The target is a nucleotidyltransferase domain-containing protein from Methanospirillum. Its binding site spans an arginine-rich helix, a short strand and neighbouring loops that carry several aspartates.

Target sequence: MSEFAAIVKKKEDVTIHDLTGIIREEFSKKNIPIDQLYLFGSRARGNARPDSDYDFLVVTATQIERLIQRRIISEIRRRLIFDFDIDADILVIPKDLIPISLEDKGRISYYAIRDGIAV

The binder is a 70-residue minibinder that meets this site with two helices.

Starting binder sequence: MTENEFELKKLIRILEMTIARKAKTAARMEKAEGGRREDLEQLFLSPVVQEAALRRDIAKYKKLVEAENQ

Predicted complex (target, then binder):
């Protein structure tokens, strides 16, 4: 058996709680509280294929410094890929900017808030 | 398999998926404007930054594995 396959949990056994646990942990390590966490896209709509990516929106209380945010997201992605052989889009919006998202139907964040599931 | 060999294989897999995500998001950005493009730029910059770090880590572990095989 390949060494990688021996470590990776089967995708069919992966739960949303497994994924959000990693997200919440990495933000907590940097002392950045999450105000809301949404799952959106095909996984939230229930029409995802087994190999579909996951889409998350993280709402934070305040704006995060961009380099810090990118490092958090990069570490989350490393853990998701290593532990589960999956990847995700993880969008971060500070709470104060949510009204801008809601006024722009072209934004990905608009659909994340409108259609997303709080997780 | 050694710990270094295992880490190297993990990094390569993460790099493969990171390159794929970068390319997918770049293609989406080419077709996007305004706020949609702003959201996509955020999603694009993560794999761009991560790819550079992964390539440095991979180079490090390749050397460690080479040293083990001498």
């Amino acid at each position: 058996m390949s060494e990688f396959a021996a470590i990776v949990k089967k995708k069919e056994d992966v739960t949303i709680h497994d994924l959000t646990g990693i997200i919440r942990e990495e933000f907590s390590k940097k002392n950045i509280p999450i105000d809301q966490l949404y799952l959106f896209g095909s996984r939230a709509r229930g029409n995802a294929r087994p190999d579909s990516d996951y889409d998350f929106l993280v709402v934070t209380a305040t704006q995060i410094e961009r380099l810090i945010q990118r490092r958090i997201i990069s570490e989350i992605r490393r853990r998701l890929i290593f532990d589960f052989d999956i990847d995700a889009d993880i969008l971060v919006i500070p709470k104060d900017l949510i009204p801008i998202s809601l006024e722009d139907k072209g934004r990905i964040s608009y659909y994340a808030i409108r259609d997303g599931i709080a997780v | 398999m050694t710990e270094n060999e295992f880490e190297l294989k993990k990094l390569i897999r993460i790099l493969e998926m990171t390159i794929a995500r970068k390319a997918k998001t770049a293609a989406r950005m080419e077709k996007a404007e305004g706020g949609r493009r702003e959201d996509l730029e955020q999603l694009f910059l993560s794999p761009v930054v991560q790819e550079a770090a992964l390539r440095r880590d991979i180079a490090k572990y390749k050397k460690l594995v080479e040293a083990e095989n001498q």

All structures and binding effects described here are predicted by computation, and none has been measured. Each step makes substitutions in the template, meaning the best binder so far, and they carry forward only if they improve on it.

Problem: How would binding shift if the binder took on phenylalanine 6 to glycine and glutamate 38 to leucine?

Solution: It would probably not shift, so the template stays. In the binder's first helix, Gly6 gives up packing against target Ile7 and Phe82. In the second, Leu38 loses the salt bridge to target Arg107. Both interactions appear dispensable.

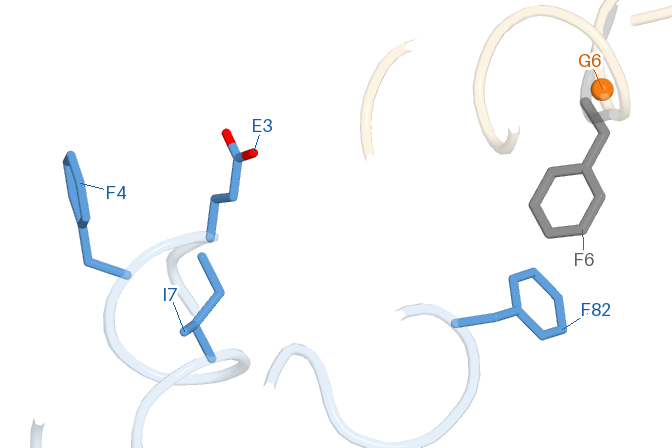
Phenylalanine 6 to glycine near target Ile7 and Phe82, with the old side chain gray, the new residue orange and target residues blue. The close-ups each come from a single predicted structure, whose polar contacts are dashed; a bond that most other predictions lack is treated as absent in the text.

Problem: Should methionine 17 to leucine with glutamine 42 to methionine be considered a gain-of-binding variant?

Solution: No, it is predicted to lose binding and is dropped. Binder Met17 reaches target Ile81, Ile86 and Asp87, whereas the shorter, branched leucine keeps only Ile81. Binder Met42 lacks glutamine's hydrogen bonds to target Gln69 and the Val92 backbone. Either substitution could be responsible.

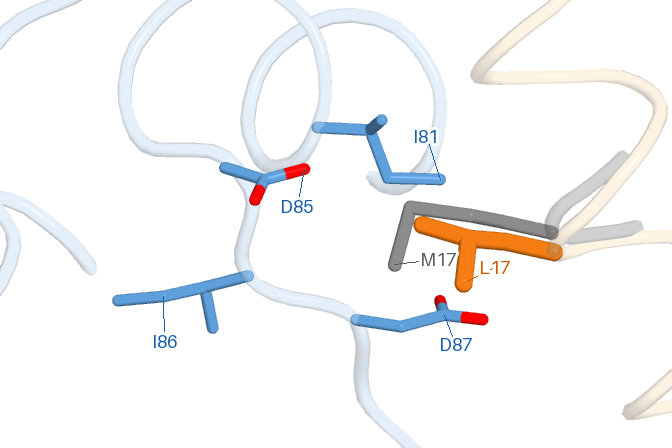
Methionine 17 to leucine beside target Ile81, Ile86 and Asp87.

Problem: Do phenylalanine 6 to tyrosine and arginine 21 to isoleucine reduce how well the binder holds onto the target?

Solution: Yes, the predicted hold is greatly reduced, and both are discarded. Binder Arg21 forms salt bridges with target Asp53, Asp87 and Asp89, and leaving that acidic cluster facing isoleucine is a plausible cause. However, binder Tyr6 also finds no stable contact, and binder Thr18 loses its hydrogen bond to target Arg77.

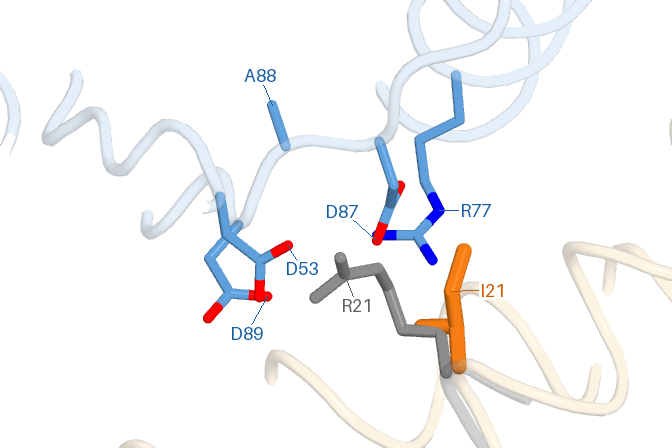
Arginine 21 to isoleucine among target Asp53, Arg77, Asp87 and Asp89.

Problem: Does isoleucine 14 to valine with arginine 21 to lysine raise binding?

Solution: It does in the model, and this becomes the template. Binder Val14 still rests against target Arg78 and Ile81. Binder Lys21 keeps all three salt bridges, and its charge no longer sits close to target Arg77, which may ease repulsion. The gain, which belongs to the pair, comes despite binder Met17 losing target Ile86 and binder Lys24 losing target Asp53.

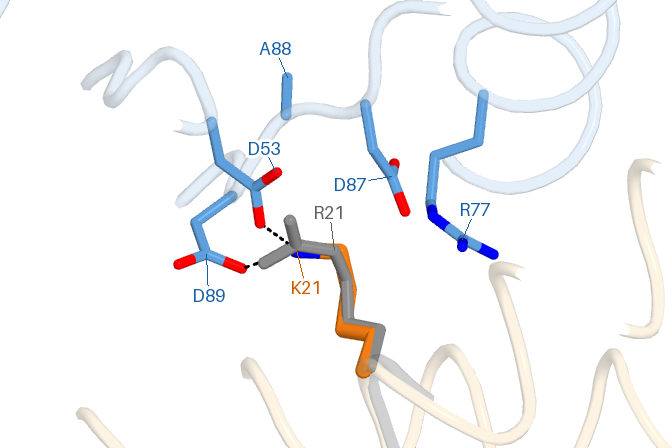
Arginine 21 to lysine among target Asp53, Arg77, Asp87 and Asp89.

Problem: Could you check whether lysine 21 to glutamine with glutamate 38 to tryptophan gives the target a stronger partner than the template?

Solution: The predicted partner is weaker and is set aside. Neutral binder Gln21 trades the salt bridges for a hydrogen bond to target Asp89, while binder Trp38 only grazes target Arg107. Losing the binder's Glu38 bridge is tolerated in the first step, so the missing positive charge is the likelier cause.

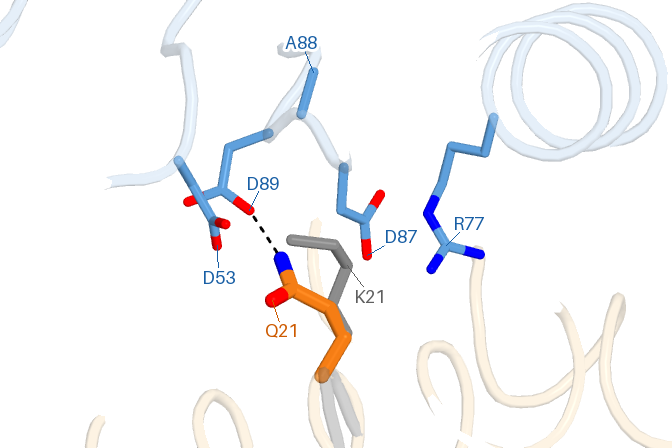
Lysine 21 to glutamine facing target Asp53, Asp87 and Asp89.

Problem: How would binding shift with aspartate 39 to tyrosine and serine 46 to aspartate?

Solution: It would likely weaken sharply, so the template stands. Binder Asp39 pairs with target Arg107 and hydrogen-bonds to the backbone of Ile108 and Ser109 and to the Ser109 side chain. Tyrosine retains only packing against target Leu91 and Ile108. Binder Asp46 exchanges contact with target Ile73 for a bridge to Arg70. Binder Glu38, Leu40 and Gln42 also lose contacts, suggesting that this whole stretch is disturbed.

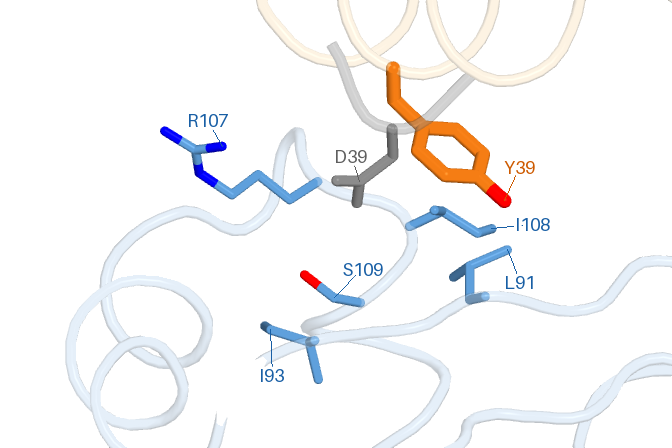
Aspartate 39 to tyrosine near target Leu91, Arg107, Ile108 and Ser109.

Problem: Should glutamate 38 to lysine with leucine 45 to methionine count as a gain-of-binding variant?

Solution: No, the computed effect is neutral, and neither is kept. Binder Lys38 loses the bridge to target Arg107, and binder Met45 lies against target Arg70 as leucine does. Position 38 seems to tolerate even a reversed charge.

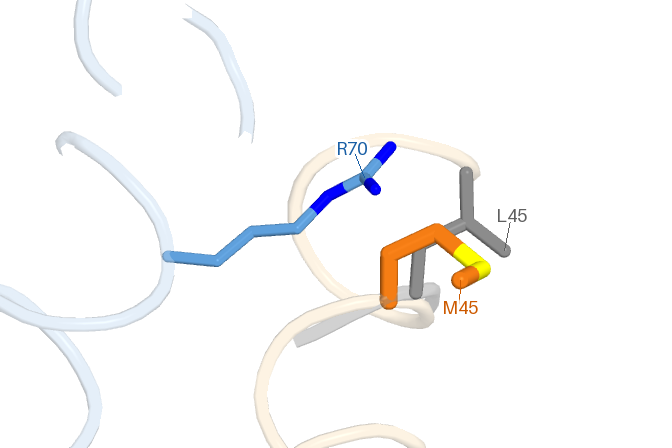
Leucine 45 to methionine beside target Arg70.

Problem: May I ask whether valine 14 to serine and aspartate 39 to lysine reduce the binder's hold?

Solution: Yes, the predicted hold is much reduced, and the pair is rejected. The binder cannot be placed reliably, so its new contacts are unknown. Serine presumably sacrifices nonpolar packing against target Arg78 and Ile81, while lysine would bring a positive charge toward target Arg107 and could not accept the loop's hydrogen bonds.

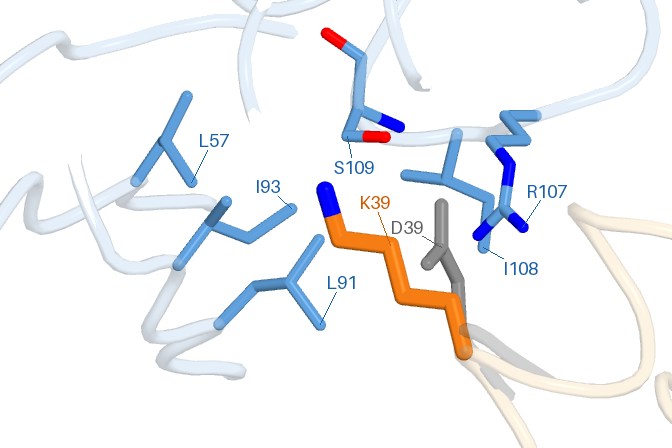
Aspartate 39 to lysine, laid onto the template's pose, near target Arg107, Ile108 and Ser109.

Problem: Does arginine 36 to leucine with leucine 40 to phenylalanine raise binding?

Solution: It doesn't; predicted binding is flat, and the template stays. Binder Leu36 settles against target Ile108, which arginine only brushes, and binder Phe40 keeps leucine's contact there. Meanwhile binder Asp39 loses its hydrogen bonds to target Ser109, so gains and losses may cancel.

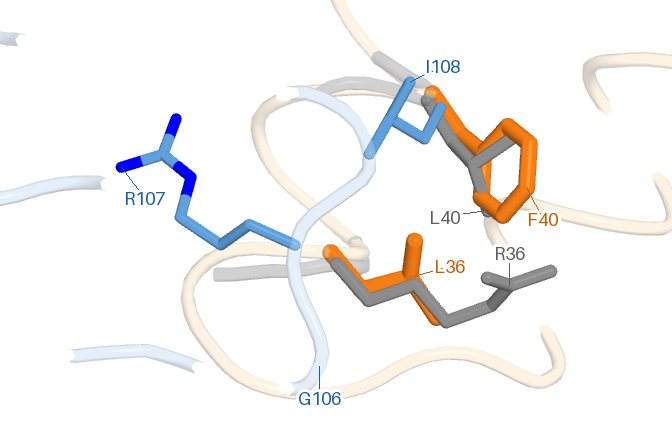
Arginine 36 to leucine and leucine 40 to phenylalanine by target Gly106, Arg107 and Ile108.

Problem: Would glutamine 50 to phenylalanine with aspartate 57 to glutamate give the target a stronger partner?

Solution: No, an equivalent one is expected, and it is not adopted. Binder Phe50 still touches target Ser74 but forfeits glutamine's hydrogen bonds to that residue's backbone and to target Arg77, which suggests they are replaceable. Binder Glu57 preserves the bridge to target Arg78.

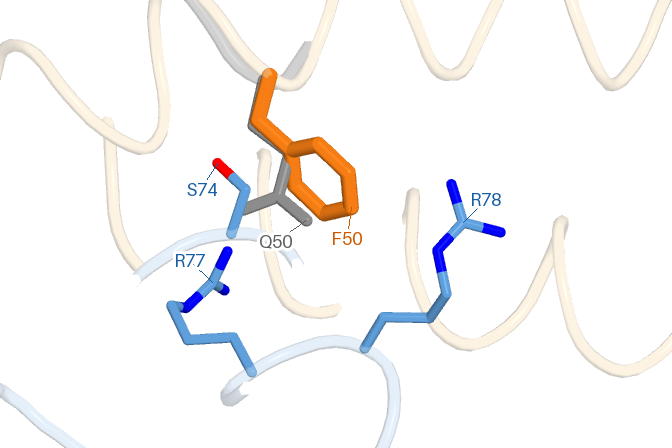
Glutamine 50 to phenylalanine beside target Ser74, Arg77 and Arg78.

Problem: How would binding shift if the binder took on phenylalanine 6 to tyrosine and glutamine 42 to glutamate?

Solution: It would probably not shift, and neither carries forward. Binder Tyr6 lets go of target Ile7. Binder Glu42 leaves target Gln69, Leu91 and Val92 for a possibly compensating salt bridge with Arg70. Tolerance of tyrosine here also points to binder Ile21 as the main trouble in the third step.

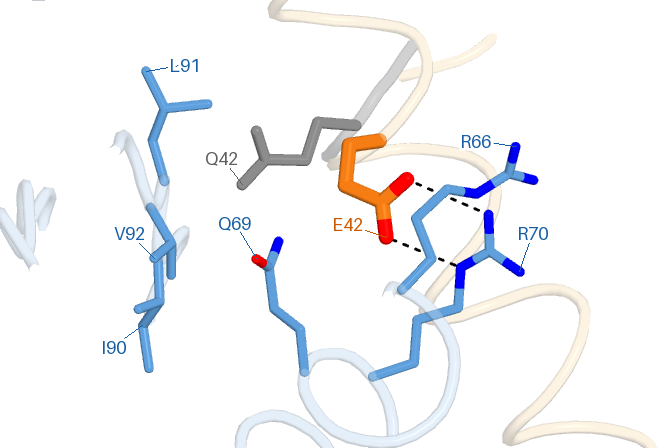
Glutamine 42 to glutamate near target Gln69, Arg70, Leu91 and Val92.

Problem: Is phenylalanine 6 to glutamine with arginine 36 to glutamine a gain-of-binding variant?

Solution: No, it is modelled as neutral, leaving the template unchanged. Binder Gln6 loses the contact with target Ile7, and binder Gln36, like arginine, only skims target Gly106 and Arg107. Both positions look peripheral.

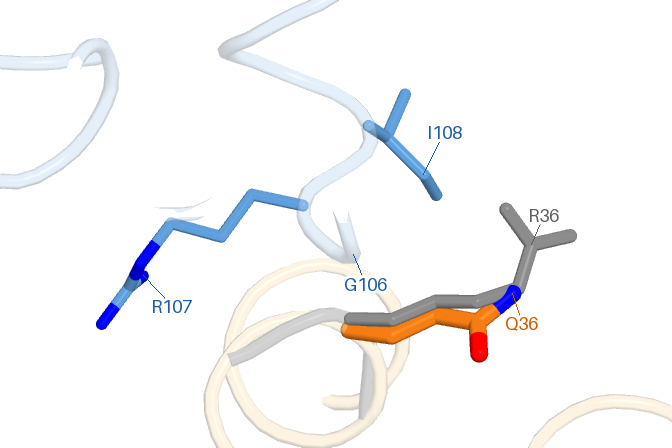
Arginine 36 to glutamine by target Gly106, Arg107 and Ile108.

Problem: Do methionine 17 to phenylalanine and glutamine 50 to leucine loosen the binder's hold?

Solution: No, the predicted hold becomes firmer, and both enter the template. Binder Phe17 keeps target Ile81 and Asp87 and adds Asp85. Binder Leu50 replaces hydrogen bonding with packing across target Ser74, Arg77 and Arg78, plausibly using the arginines' nonpolar stems. Binder Val49 also gains target Arg70. Broader packing may explain the gain, though neither substitution is tested alone.

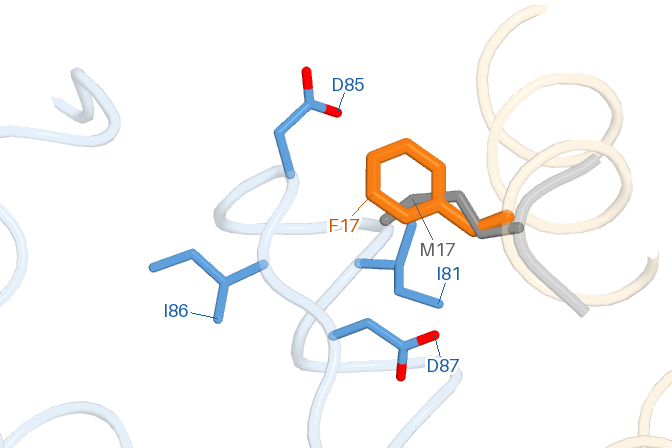
Methionine 17 to phenylalanine beside target Ile81, Asp85 and Asp87.

Problem: Can you say whether arginine 36 to tyrosine with proline 47 to leucine raises binding?

Solution: It doesn't; computed binding is flat, so neither is retained. Glancing contacts become packing, with binder Tyr36 against target Ile108 and binder Leu47 against target Arg77. Losses elsewhere, including the hydrogen bond from binder Gln42 to target Gln69, may offset this.

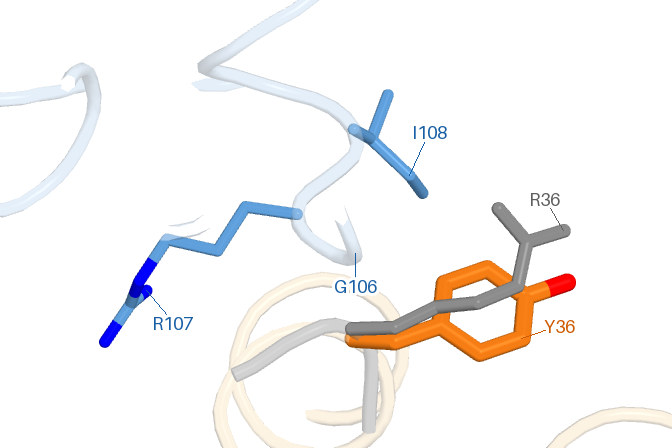
Arginine 36 to tyrosine by target Gly106, Arg107 and Ile108.

Problem: Could you check whether serine 46 to valine with proline 47 to serine gives the target a stronger partner?

Solution: Yes, a stronger partner is predicted, and it becomes the template. Binder Val46 extends serine's contact with target Ile73 to Arg70 and Ser74. Binder Ser47 hydrogen-bonds to target Arg77, which proline scarcely reaches, and binder Leu54 now meets target Arg78. Fuller packing, the new bond and the removal of a helix-straining proline could all contribute.

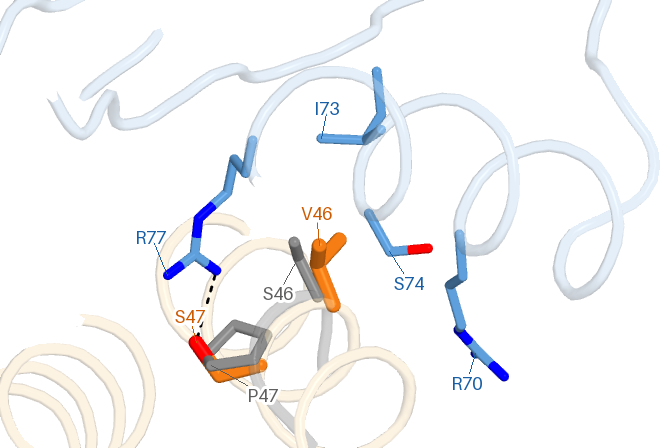
Serine 46 to valine and proline 47 to serine along target Arg70, Ile73, Ser74 and Arg77.

Problem: How would binding shift with lysine 10 to asparagine and leucine 54 to alanine?

Solution: It would probably stay level, and the template is kept. Binder Asn10 still touches target Phe82 but lacks lysine's hydrogen bond to its backbone. Binder Ala54 no longer reaches target Arg78, which also loses its bridge to binder Asp57. These contacts seem to add little.

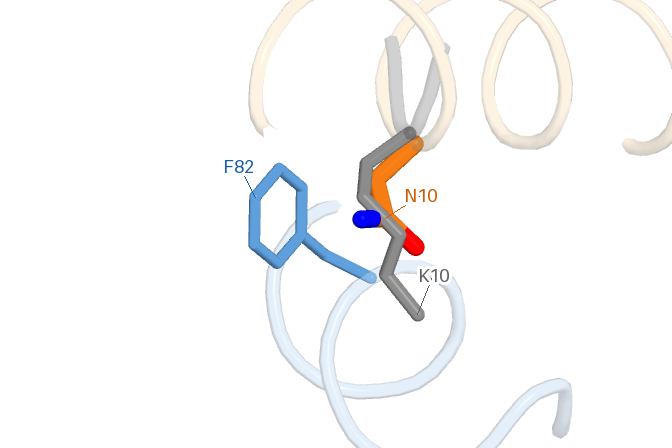
Lysine 10 to asparagine beside target Phe82.

Problem: Should serine 47 to aspartate with valine 49 to glutamate be considered a gain-of-binding variant?

Solution: No, it is expected to lose binding and is dropped. Binder Asp47 turns the hydrogen bond with target Arg77 into a salt bridge, and binder Glu49 bridges to target Arg71. However, binder positions 45 and 49 both stop packing against target Arg70. The new bridges may not repay that loss and the cost of stripping water from charged groups.

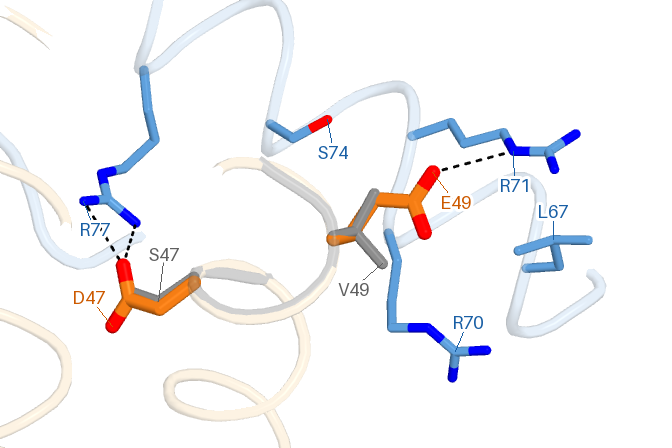
Serine 47 to aspartate and valine 49 to glutamate near target Arg70, Arg71 and Arg77.

Problem: Do aspartate 39 to phenylalanine and glutamine 42 to leucine reduce how well the binder holds on?

Solution: Yes, the modelled hold is greatly reduced, and both are discarded. Binder Phe39 touches target Leu91 and Ile108 but loses aspartate's salt bridge and hydrogen bonds. Binder Leu42 loses glutamine's hydrogen bonds and merely brushes target Gln69 and Arg70. Every replacement of binder Asp39 accompanies a large predicted loss, which implicates it, although each comes with a second substitution.

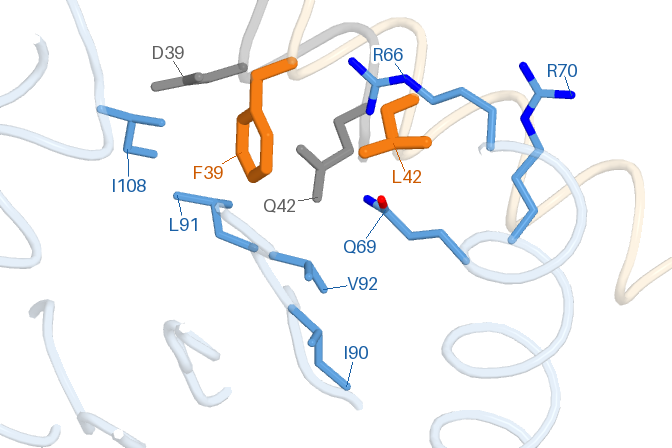
Aspartate 39 to phenylalanine and glutamine 42 to leucine near target Gln69, Leu91, Val92 and Ile108.

The best design carries the substituted residues Val14, Phe17, Lys21, Val46, Ser47 and Leu50. It is predicted to bind far better than the starting binder, with a confidently modelled interface.

Final binder sequence: MTENEFELKKLIRVLEFTIAKKAKTAARMEKAEGGRREDLEQLFLVSVVLEAALRRDIAKYKKLVEAENQ

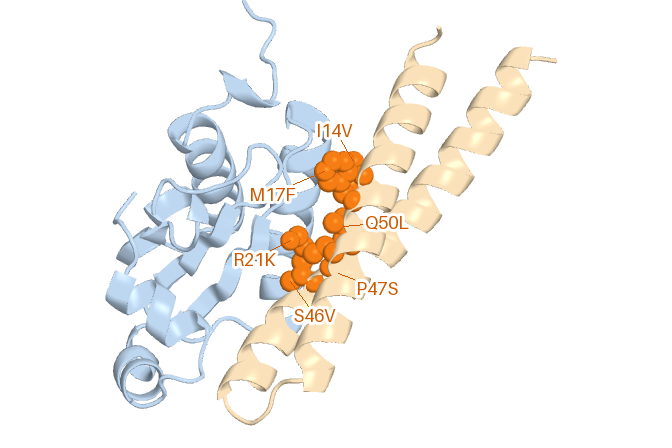
The final complex, with the target pale blue, the binder pale orange and side chains that differ from the start as orange spheres.

The predictions favor two charged anchors on the binder: a positive residue at 21, lysine in the best design, facing the target's aspartate cluster, and aspartate at 39 against the target loop from Arg107 to Ser109. Elsewhere they favor nonpolar packing, with binder Val14 and Phe17 around target Ile81, and binder Val46 and Leu50 along the arginine-rich helix. Polar side chains appear to suit binder positions 47, where serine meets target Arg77, and 42, where glutamine or glutamate serves.

Binder positions 6, 10, 36, 38 and 54 look tolerant. The predictions argue against neutralizing position 21, placing an aromatic or positive residue at 39, or trading packing for acidic residues at 47 and 49 simply because target arginines lie nearby.